The target is a cyclic nucleotide-binding domain-containing protein from Nocardioidaceae.

Target sequence: MSDTDHDLAALPGIGTLPAQTLRRVSELGRSLRIPADWTPIHQSEPADKAYLVLSGHLDVVRDGERVARLGPGSLAGEMGLVDHRLRNARLTTTDPVRVLAWTKEDFARLRRDLPDFDEHVRHVAQDRHHDNAS

Starting nanobody, numbered sequentially along the chain: DVQLQESGGGSVQAGGSLTLSCTASGLVLEINEMGWYRQAPGKERELIATIIDGIFKMYKDSVQGRFIITRDNTGDNTKSTVTLQMNRLKPEDTAVYYCNTEIEKRGLTTWGQGTRVTVSS

Co-folded model of the target and the binder:
Amino acid sequence: MSDTDHDLAALPGIGTLPAQTLRRVSELGRSLRIPADWTPIHQSEPADKAYLVLSGHLDVVRDGERVARLGPGSLAGEMGLVDHRLRNARLTTTDPVRVLAWTKEDFARLRRDLPDFDEHVRHVAQDRHHDNAS
Amino acid sequence: DVQLQESGGGSVQAGGSLTLSCTASGLVLEINEMGWYRQAPGKERELIATIIDGIFKMYKDSVQGRFIITRDNTGDNTKSTVTLQMNRLKPEDTAVYYCNTEIEKRGLTTWGQGTRVTVSS
Repeated sequence: MSDTDHDLAALPGIGTLPAQTLRRVSELGRSLRIPADWTPIHQSEPADKAYLVLSGHLDVVRDGERVARLGPGSLAGEMGLVDHRLRNARLTTTDPVRVLAWTKEDFARLRRDLPDFDEHVRHVAQDRHHDNAS
Repeated sequence: DVQLQESGGGSVQAGGSLTLSCTASGLVLEINEMGWYRQAPGKERELIATIIDGIFKMYKDSVQGRFIITRDNTGDNTKSTVTLQMNRLKPEDTAVYYCNTEIEKRGLTTWGQGTRVTVSS
């Protein structure tokens, strides 16, 4: 279930951050291995956790319909991930997924302590590029 | 090193509810994951709900929304109880349910003895 082995530098987007930043991001996070057909976030509950997809895809489901698919490098959950598609949605898996997870408090701490990371998060939240989805 | 005591099983009609409880003693502050597996007759044992670091709850899709896992420490942190609240039970939920604990840094996994749950149609 839990897995601490991951490689942030290979991810799209976030992988361009300095190695020191990525090390701090991974140290505060909890690596989780989610089996296929599991729900890490209930439709009513995404507000207090943040996730980064390390491998696989998280499906965003609202009212029984998949409205988005989040691939490696994607951020989901609380703070700085203001994406209306995720509001009142369940995150689920159809294949095994690895994520790096943080509580709301730890995610906020990373953003305060790591300006490069904070800038990346703000950019993702502001910029709704076609190519930023994965 | 970790001792588990399970309770709460039994028989119930479809649509009913049951609450399973599992209390751990020994090394409680080191337990990083507690969870519930189940094994139906002729099937492999499967994980259905887990709580990691006391805060990351995850559920197999077949039980999400119906089952609720919680973990609380008692006895001045000498005991930890994981609870599985099972609502809107279906005949396919019939199984022996096993409590599980993990202490990752010791490589220590501990299993409960199993608690039978029967859901009749």

All structures and effects on binding described here come from computation, and none has been measured.

The first round puts valine in place of Ile55 and tyrosine in place of Phe56, both in the binder's CDR2, and the variant is predicted to bind more tightly. Position 55 only grazes the target's Lys49 and Thr103 with either residue. Tyr56 keeps the old ring's packing against the target's Arg30, Leu32, Lys49, Ala101 and Trp102, and adds a hydrogen bond to the backbone of Ala101. The new hydroxyl is the likeliest source of the gain, though neither change is tried alone. This variant becomes the parent, the best design so far and the base for further changes.

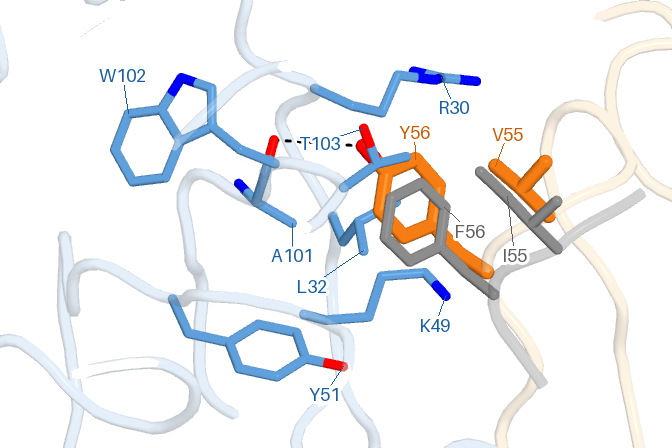
Tyrosine in place of Phe56 and valine in place of Ile55, with old side chains in gray, new ones in orange and target residues, including Lys49 and Ala101, in blue. The close-ups each come from a single predicted structure, whose polar contacts are dashed; some don't hold up in repeat predictions, and the text doesn't count them.

Round two places leucine at the binder's Asp53, Val55 and Tyr56. Predicted binding is far weaker, with no reliable placement on the target. In the parent, Asp53 forms a salt bridge with the target's Arg30 and Tyr56 supplies a broad ring and a hydrogen bond. Leucine can offer none of these, which may explain the loss.

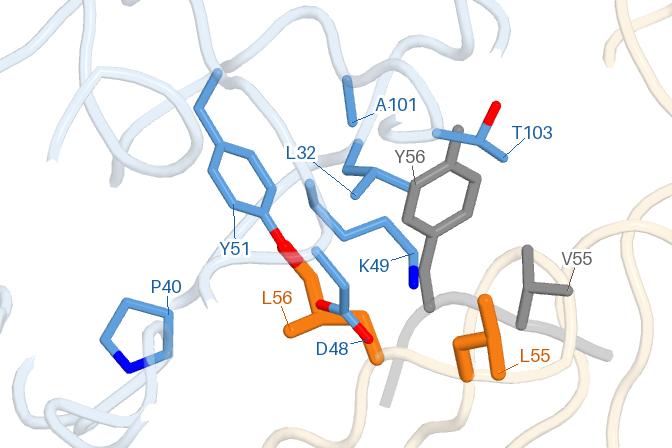
Leucine in place of Tyr56 and Val55, near the target's Leu32, Lys49 and Ala101.

With arginine in place of Asn32 in CDR1, the binder is predicted to bind about as tightly as the parent. Asn32 hardly reaches the target's Arg30, whereas arginine packs against it, bringing like charges together. The binder's Asp53 also stops packing on Arg30. The gain and the costs may cancel, and the change is not kept.

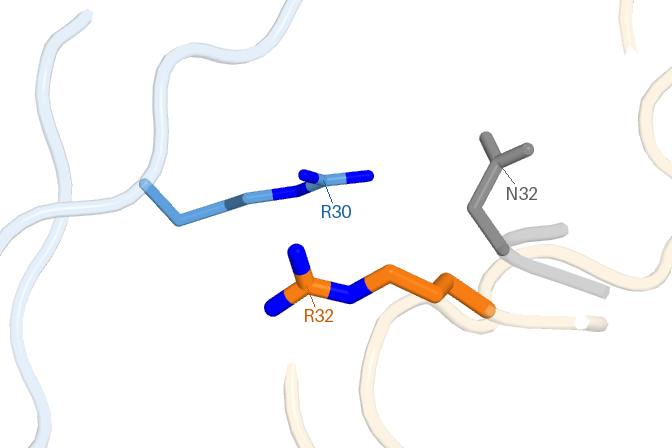
Arginine in place of Asn32, beside the target's Arg30.

Round four combines valine in place of Ile52, serine in place of Asp53 and isoleucine in place of Tyr59. This variant is predicted to bind more weakly. Val52 still packs on the target's Leu32 and also meets Arg30, but Ser53 gives up the salt bridge to Arg30, and Ile59 lacks the backbone hydrogen bond that Tyr59 makes with the target's Thr39. The binder shifts: its Asp61 loses contacts with the target's Asp37 and Trp38, and its Gln64 moves from Thr39 to His42. No single change can be blamed, and the parent stays.

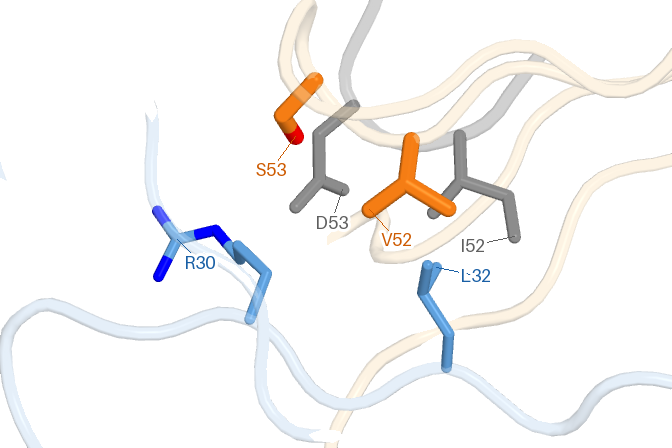
Valine in place of Ile52 and serine in place of Asp53, with the target's Arg30 and Leu32.

Asparagine in place of Lys57, aspartate in place of Met58 and serine in place of Tyr59 together give a binder predicted to bind far more weakly, and its position on the target is uncertain. In the parent, Lys57 is marginal, Tyr59 pairs through its backbone with the target's Thr39, and Met58 lies against the target's Ile34, Trp38 and Pro40. A short, charged side chain on that hydrophobic patch is a plausible cause, though the other changes may contribute.

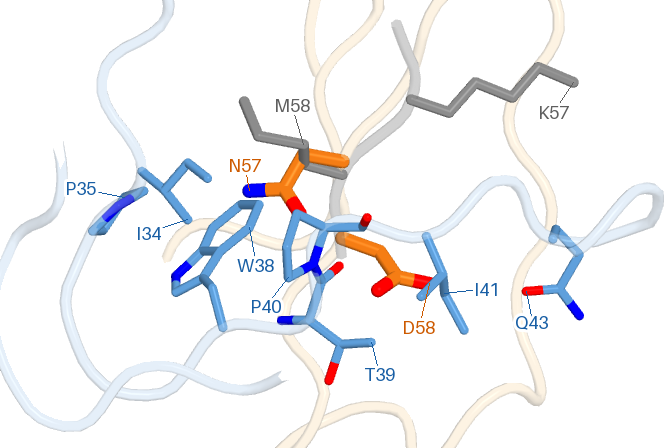
Aspartate in place of Met58 and asparagine in place of Lys57, overlaid on the parent's pose near the target's Ile34, Trp38 and Pro40.

Round six makes a single change, tryptophan in place of Asp53, and predicted binding falls sharply. No dependable model of the complex emerges. The large neutral ring cannot replace the salt bridge to the target's Arg30 and may also crowd the site. Either way, the result suggests that a small acid suits this position.

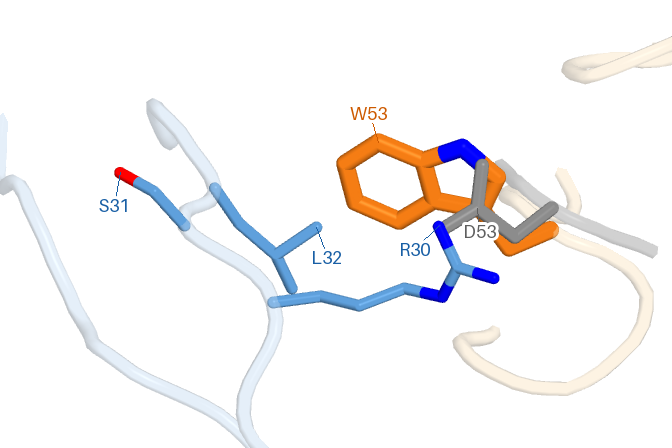
Tryptophan in place of Asp53, near the target's Arg30, Ser31 and Leu32.

Glutamate in place of Ile52 gives a variant that is predicted to bind more weakly. Glu52 keeps the packing on the target's Leu32 and even gains a salt bridge to Arg30. Holding a charge against a hydrophobic leucine may cost more than the bridge returns, especially as the binder's Asp53 already pairs with that arginine. Ile52 is retained.

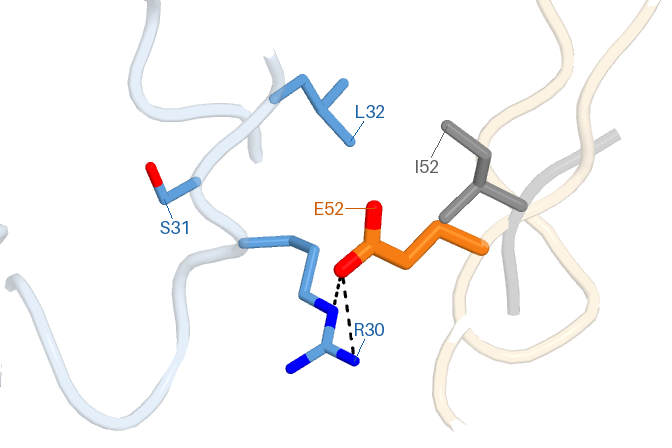
Glutamate in place of Ile52, with the target's Arg30, Ser31 and Leu32.

In round eight, CDR2 takes glutamine in place of Tyr59, and the binder is predicted to bind far more tightly. Both residues make the same backbone-to-backbone hydrogen bond with the target's Thr39, so the contacts do not explain the size of the gain. This variant is the new parent.

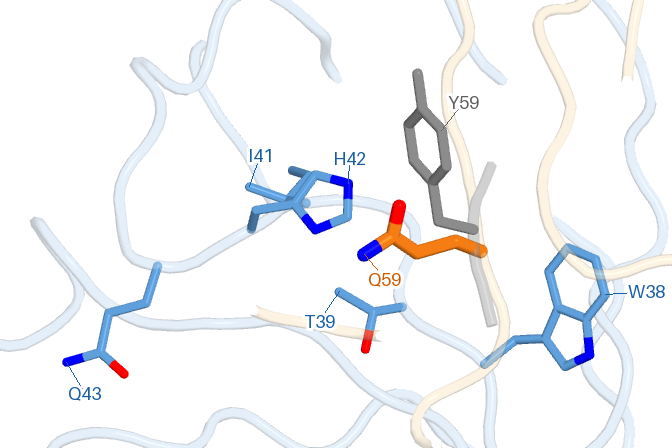
Glutamine in place of Tyr59, near the target's Trp38, Thr39 and Ile41.

Aspartate in place of Gln59 leaves the binder predicted to bind far more weakly, without a trustworthy pose. The parent's bond to the target's Thr39 uses only backbone atoms, yet the side chain evidently matters. One possibility is that a negative charge is unwelcome in a region that already holds the target's Asp37 and the binder's Asp61. Gln59 stays.

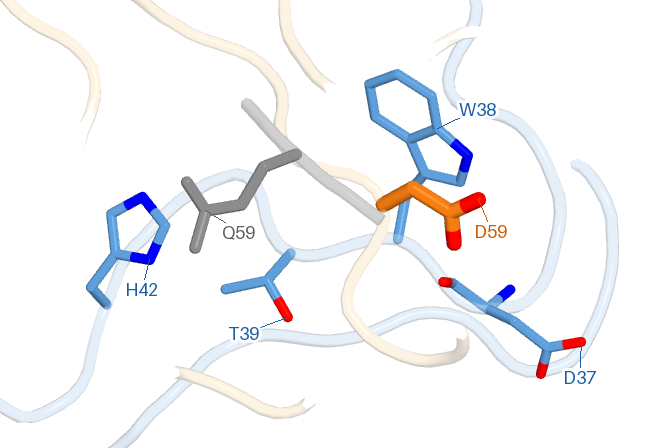
Aspartate in place of Gln59, overlaid on the parent's pose beside the target's Asp37, Trp38 and Thr39.

Round ten brings glycine in place of Lys57, leucine in place of Gln59 and, in CDR3, glutamine in place of Glu102. Predicted binding is essentially unchanged. Where Lys57 only brushes the target's Thr39 and Pro40, Gly57 forms a backbone-to-backbone hydrogen bond with Ile41. Leu59 keeps the bond to Thr39 and packs on Ile41, while the binder's position 102 has no steady contact either way. Possibly offsetting these gains, the binder's Val55 stops packing on the target's Lys49, and its Glu104 loses a salt bridge to Arg30. The parent is unchanged.

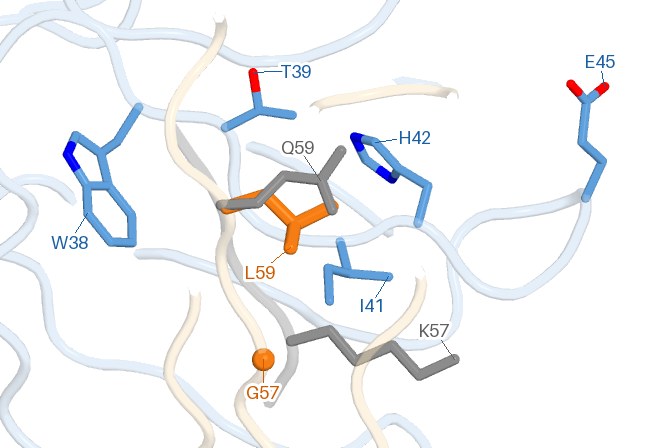
Leucine in place of Gln59 and glycine in place of Lys57, near the target's Thr39 and Ile41.

Next come tryptophan in place of Tyr56, serine in place of Met58 and valine in place of Gln59. The variant is predicted to bind far more weakly and cannot be placed with confidence. Tryptophan is aromatic but bulkier than tyrosine, and has no hydroxyl for the parent's bonds to the backbone of the target's Ala101 and Thr103. Serine is probably too small to cover the target's Ile34 and Trp38. Any of the three changes could be responsible.

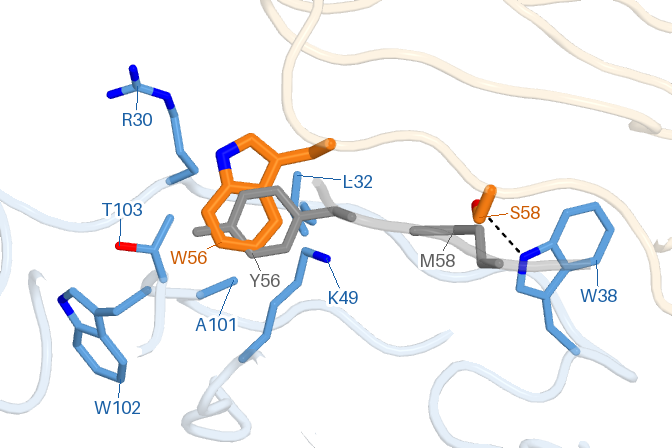
Tryptophan in place of Tyr56 and serine in place of Met58, with the target's Leu32, Trp38 and Ala101.

With glycine in place of Asp53, histidine in place of Tyr56 and asparagine in place of Glu104, predicted binding is much weaker and the pose is unresolved. The parent's Asp53 and Glu104 both form salt bridges with the target's Arg30, and this round removes both charges. Histidine's smaller ring probably also falls short of the backbone groups that Tyr56 reaches.

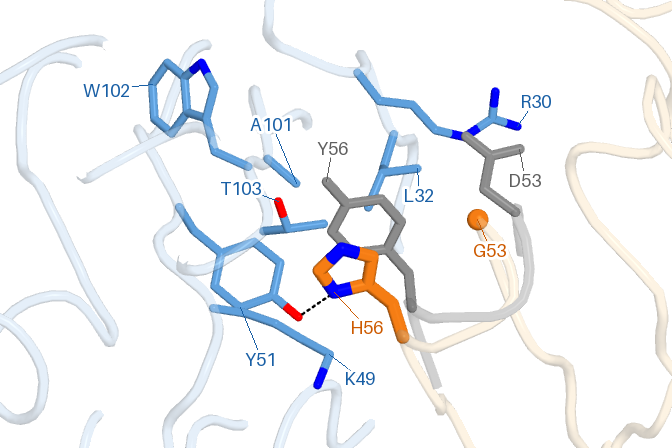
Histidine in place of Tyr56 and glycine in place of Asp53, near the target's Arg30, Lys49 and Ala101.

Round thirteen puts proline in place of both Ile52 and Asp53, and aspartate in place of Tyr56. The result is predicted to bind far more weakly, with no credible arrangement of the complex. Adjacent prolines could distort CDR2, besides giving up the salt bridge to the target's Arg30. Aspartate might seem a match for the target's Arg30 and Lys49, but it lacks the ring surface that Tyr56 lays against them.

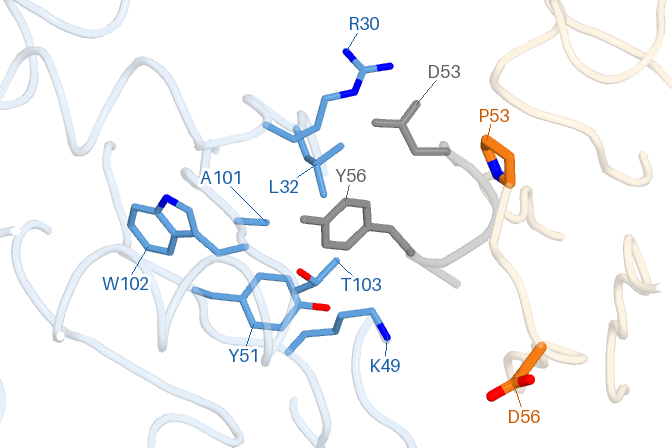
Aspartate in place of Tyr56 and proline in place of Asp53, overlaid on the parent's pose near the target's Arg30, Leu32 and Lys49.

A binder with valine in place of Asn32, tyrosine in place of Val55 and lysine in place of Tyr56 is predicted to bind much more weakly. Its placement is unreliable. In the parent, Asn32 is peripheral, while Val55 packs on the target's Lys49 and hydrogen-bonds to it through the backbone. Lys56 would bring a positive charge near the target's Arg30 and Lys49, and a tyrosine one position earlier apparently does not compensate.

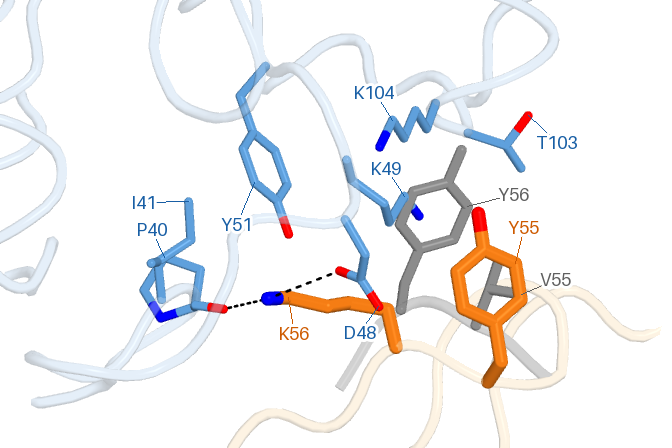
Lysine in place of Tyr56 and tyrosine in place of Val55, near the target's Asp48, Lys49 and Thr103.

Round fifteen joins glutamate in place of Asn32 with glycine in place of Lys57 and glutamine in place of Glu102, and the binder is predicted to bind more tightly. As in round ten, Gly57 bonds to the backbone of the target's Ile41, Gln102 makes no steady contact, and the binder loses the packing of Val55 on Lys49 and the bridge from Glu104 to Arg30. The differences from that round are Glu32 and the retained Gln59. Glu32 only skims the target's Arg30, so attraction at a distance is possible but unproven. All three changes pass into the new parent.

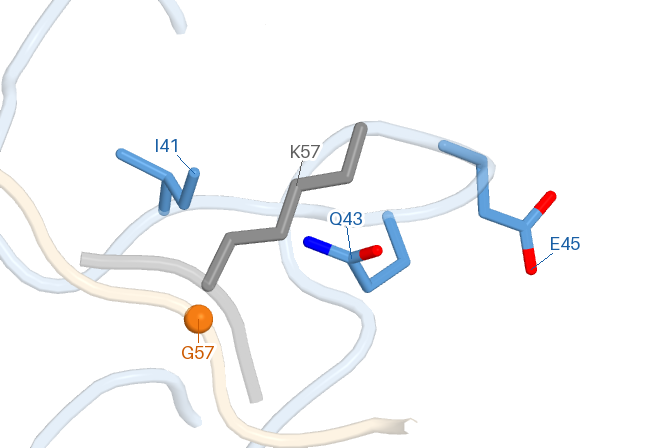
Glycine in place of Lys57, near the target's Ile41, Gln43 and Glu45.

Histidine in place of Asp53, leucine in place of Tyr56 and serine in place of Gly57 make a variant predicted to bind far more weakly, with no convincing pose. It gives up the acid that pairs with the target's Arg30 and the ring that packs beside it, as round two does. Serine could in principle keep the backbone bond to the target's Ile41, but its own effect cannot be separated.

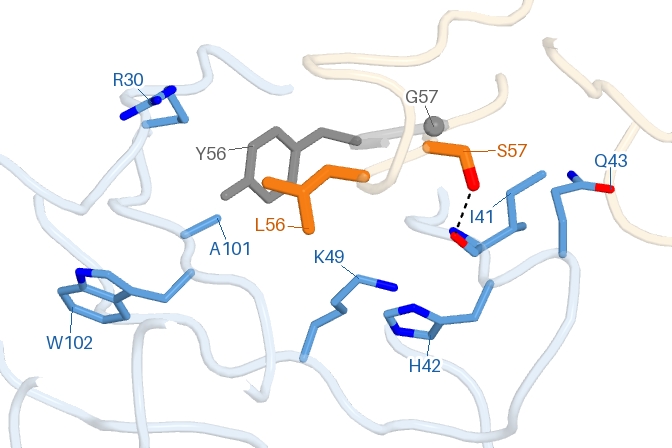
Leucine in place of Tyr56 and serine in place of Gly57, with the target's Arg30, Ile41 and Lys49.

With leucine in place of Gly57, the binder is predicted to bind about as well as the parent. Leu57 preserves the backbone hydrogen bond to the target's Ile41 and adds packing on Ile41 and Gln43. That bond therefore does not require glycine, but the added contact brings no clear benefit, and Gly57 stays.

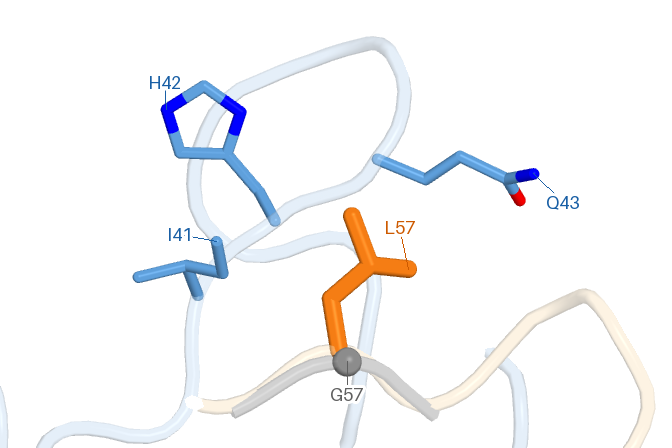
Leucine in place of Gly57, beside the target's Ile41, His42 and Gln43.

The best design is the one from round fifteen, carrying Glu32, Val55, Tyr56, Gly57, Gln59 and Gln102. It is predicted to bind far more tightly than the starting nanobody, with a confidently modelled interface.

Final sequence: DVQLQESGGGSVQAGGSLTLSCTASGLVLEIEEMGWYRQAPGKERELIATIIDGVYGMQKDSVQGRFIITRDNTGDNTKSTVTLQMNRLKPEDTAVYYCNTQIEKRGLTTWGQGTRVTVSS

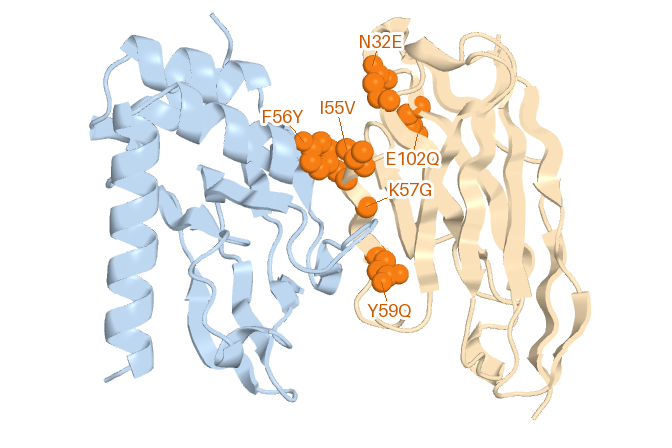
The whole final complex, with the target in pale blue, the binder in pale orange and side chains that differ from the start as orange spheres.

Against this target, the predictions favor an interface carried by CDR2 and the neighboring framework. On one side, they favor a hydrophobic residue at binder position 52 against the target's Leu32, an aspartate at 53 paired with Arg30, and a tyrosine at 56 that packs across Arg30, Leu32, Lys49, Ala101 and Trp102 while bonding to the backbone of Ala101 and Thr103. A compact valine serves at 55. Every variant that replaces Asp53 or Tyr56 is predicted to bind more weakly, although only Asp53 is replaced on its own.

On the other side, binder positions 57 and 59 pair through their backbones with the target's Ile41 and Thr39. Glycine and leucine both suit 57, neutral glutamine is the best-supported choice at 59, and the hydrophobic Met58 between them covers the target's Ile34 and Trp38. In the framework, Leu47 and Lys60 also pack on Trp38, Asp61 bonds to the target's Asp37, Thr39, Arg90 and Thr92, Gln64 bonds to Arg90, and the backbone of Ile69 bonds to Gln43. These framework positions are never varied, so their importance is inferred from contacts alone.

The predictions argue against an acid at binder position 52 or 59 and a bulky ring at 53 and, less directly, against a short polar residue at 58 or giving up the tyrosine at 56. Extra contacts are not enough in themselves: a new salt bridge at 52 comes with weaker predicted binding, and added packing at 32 or 57 leaves it about the same.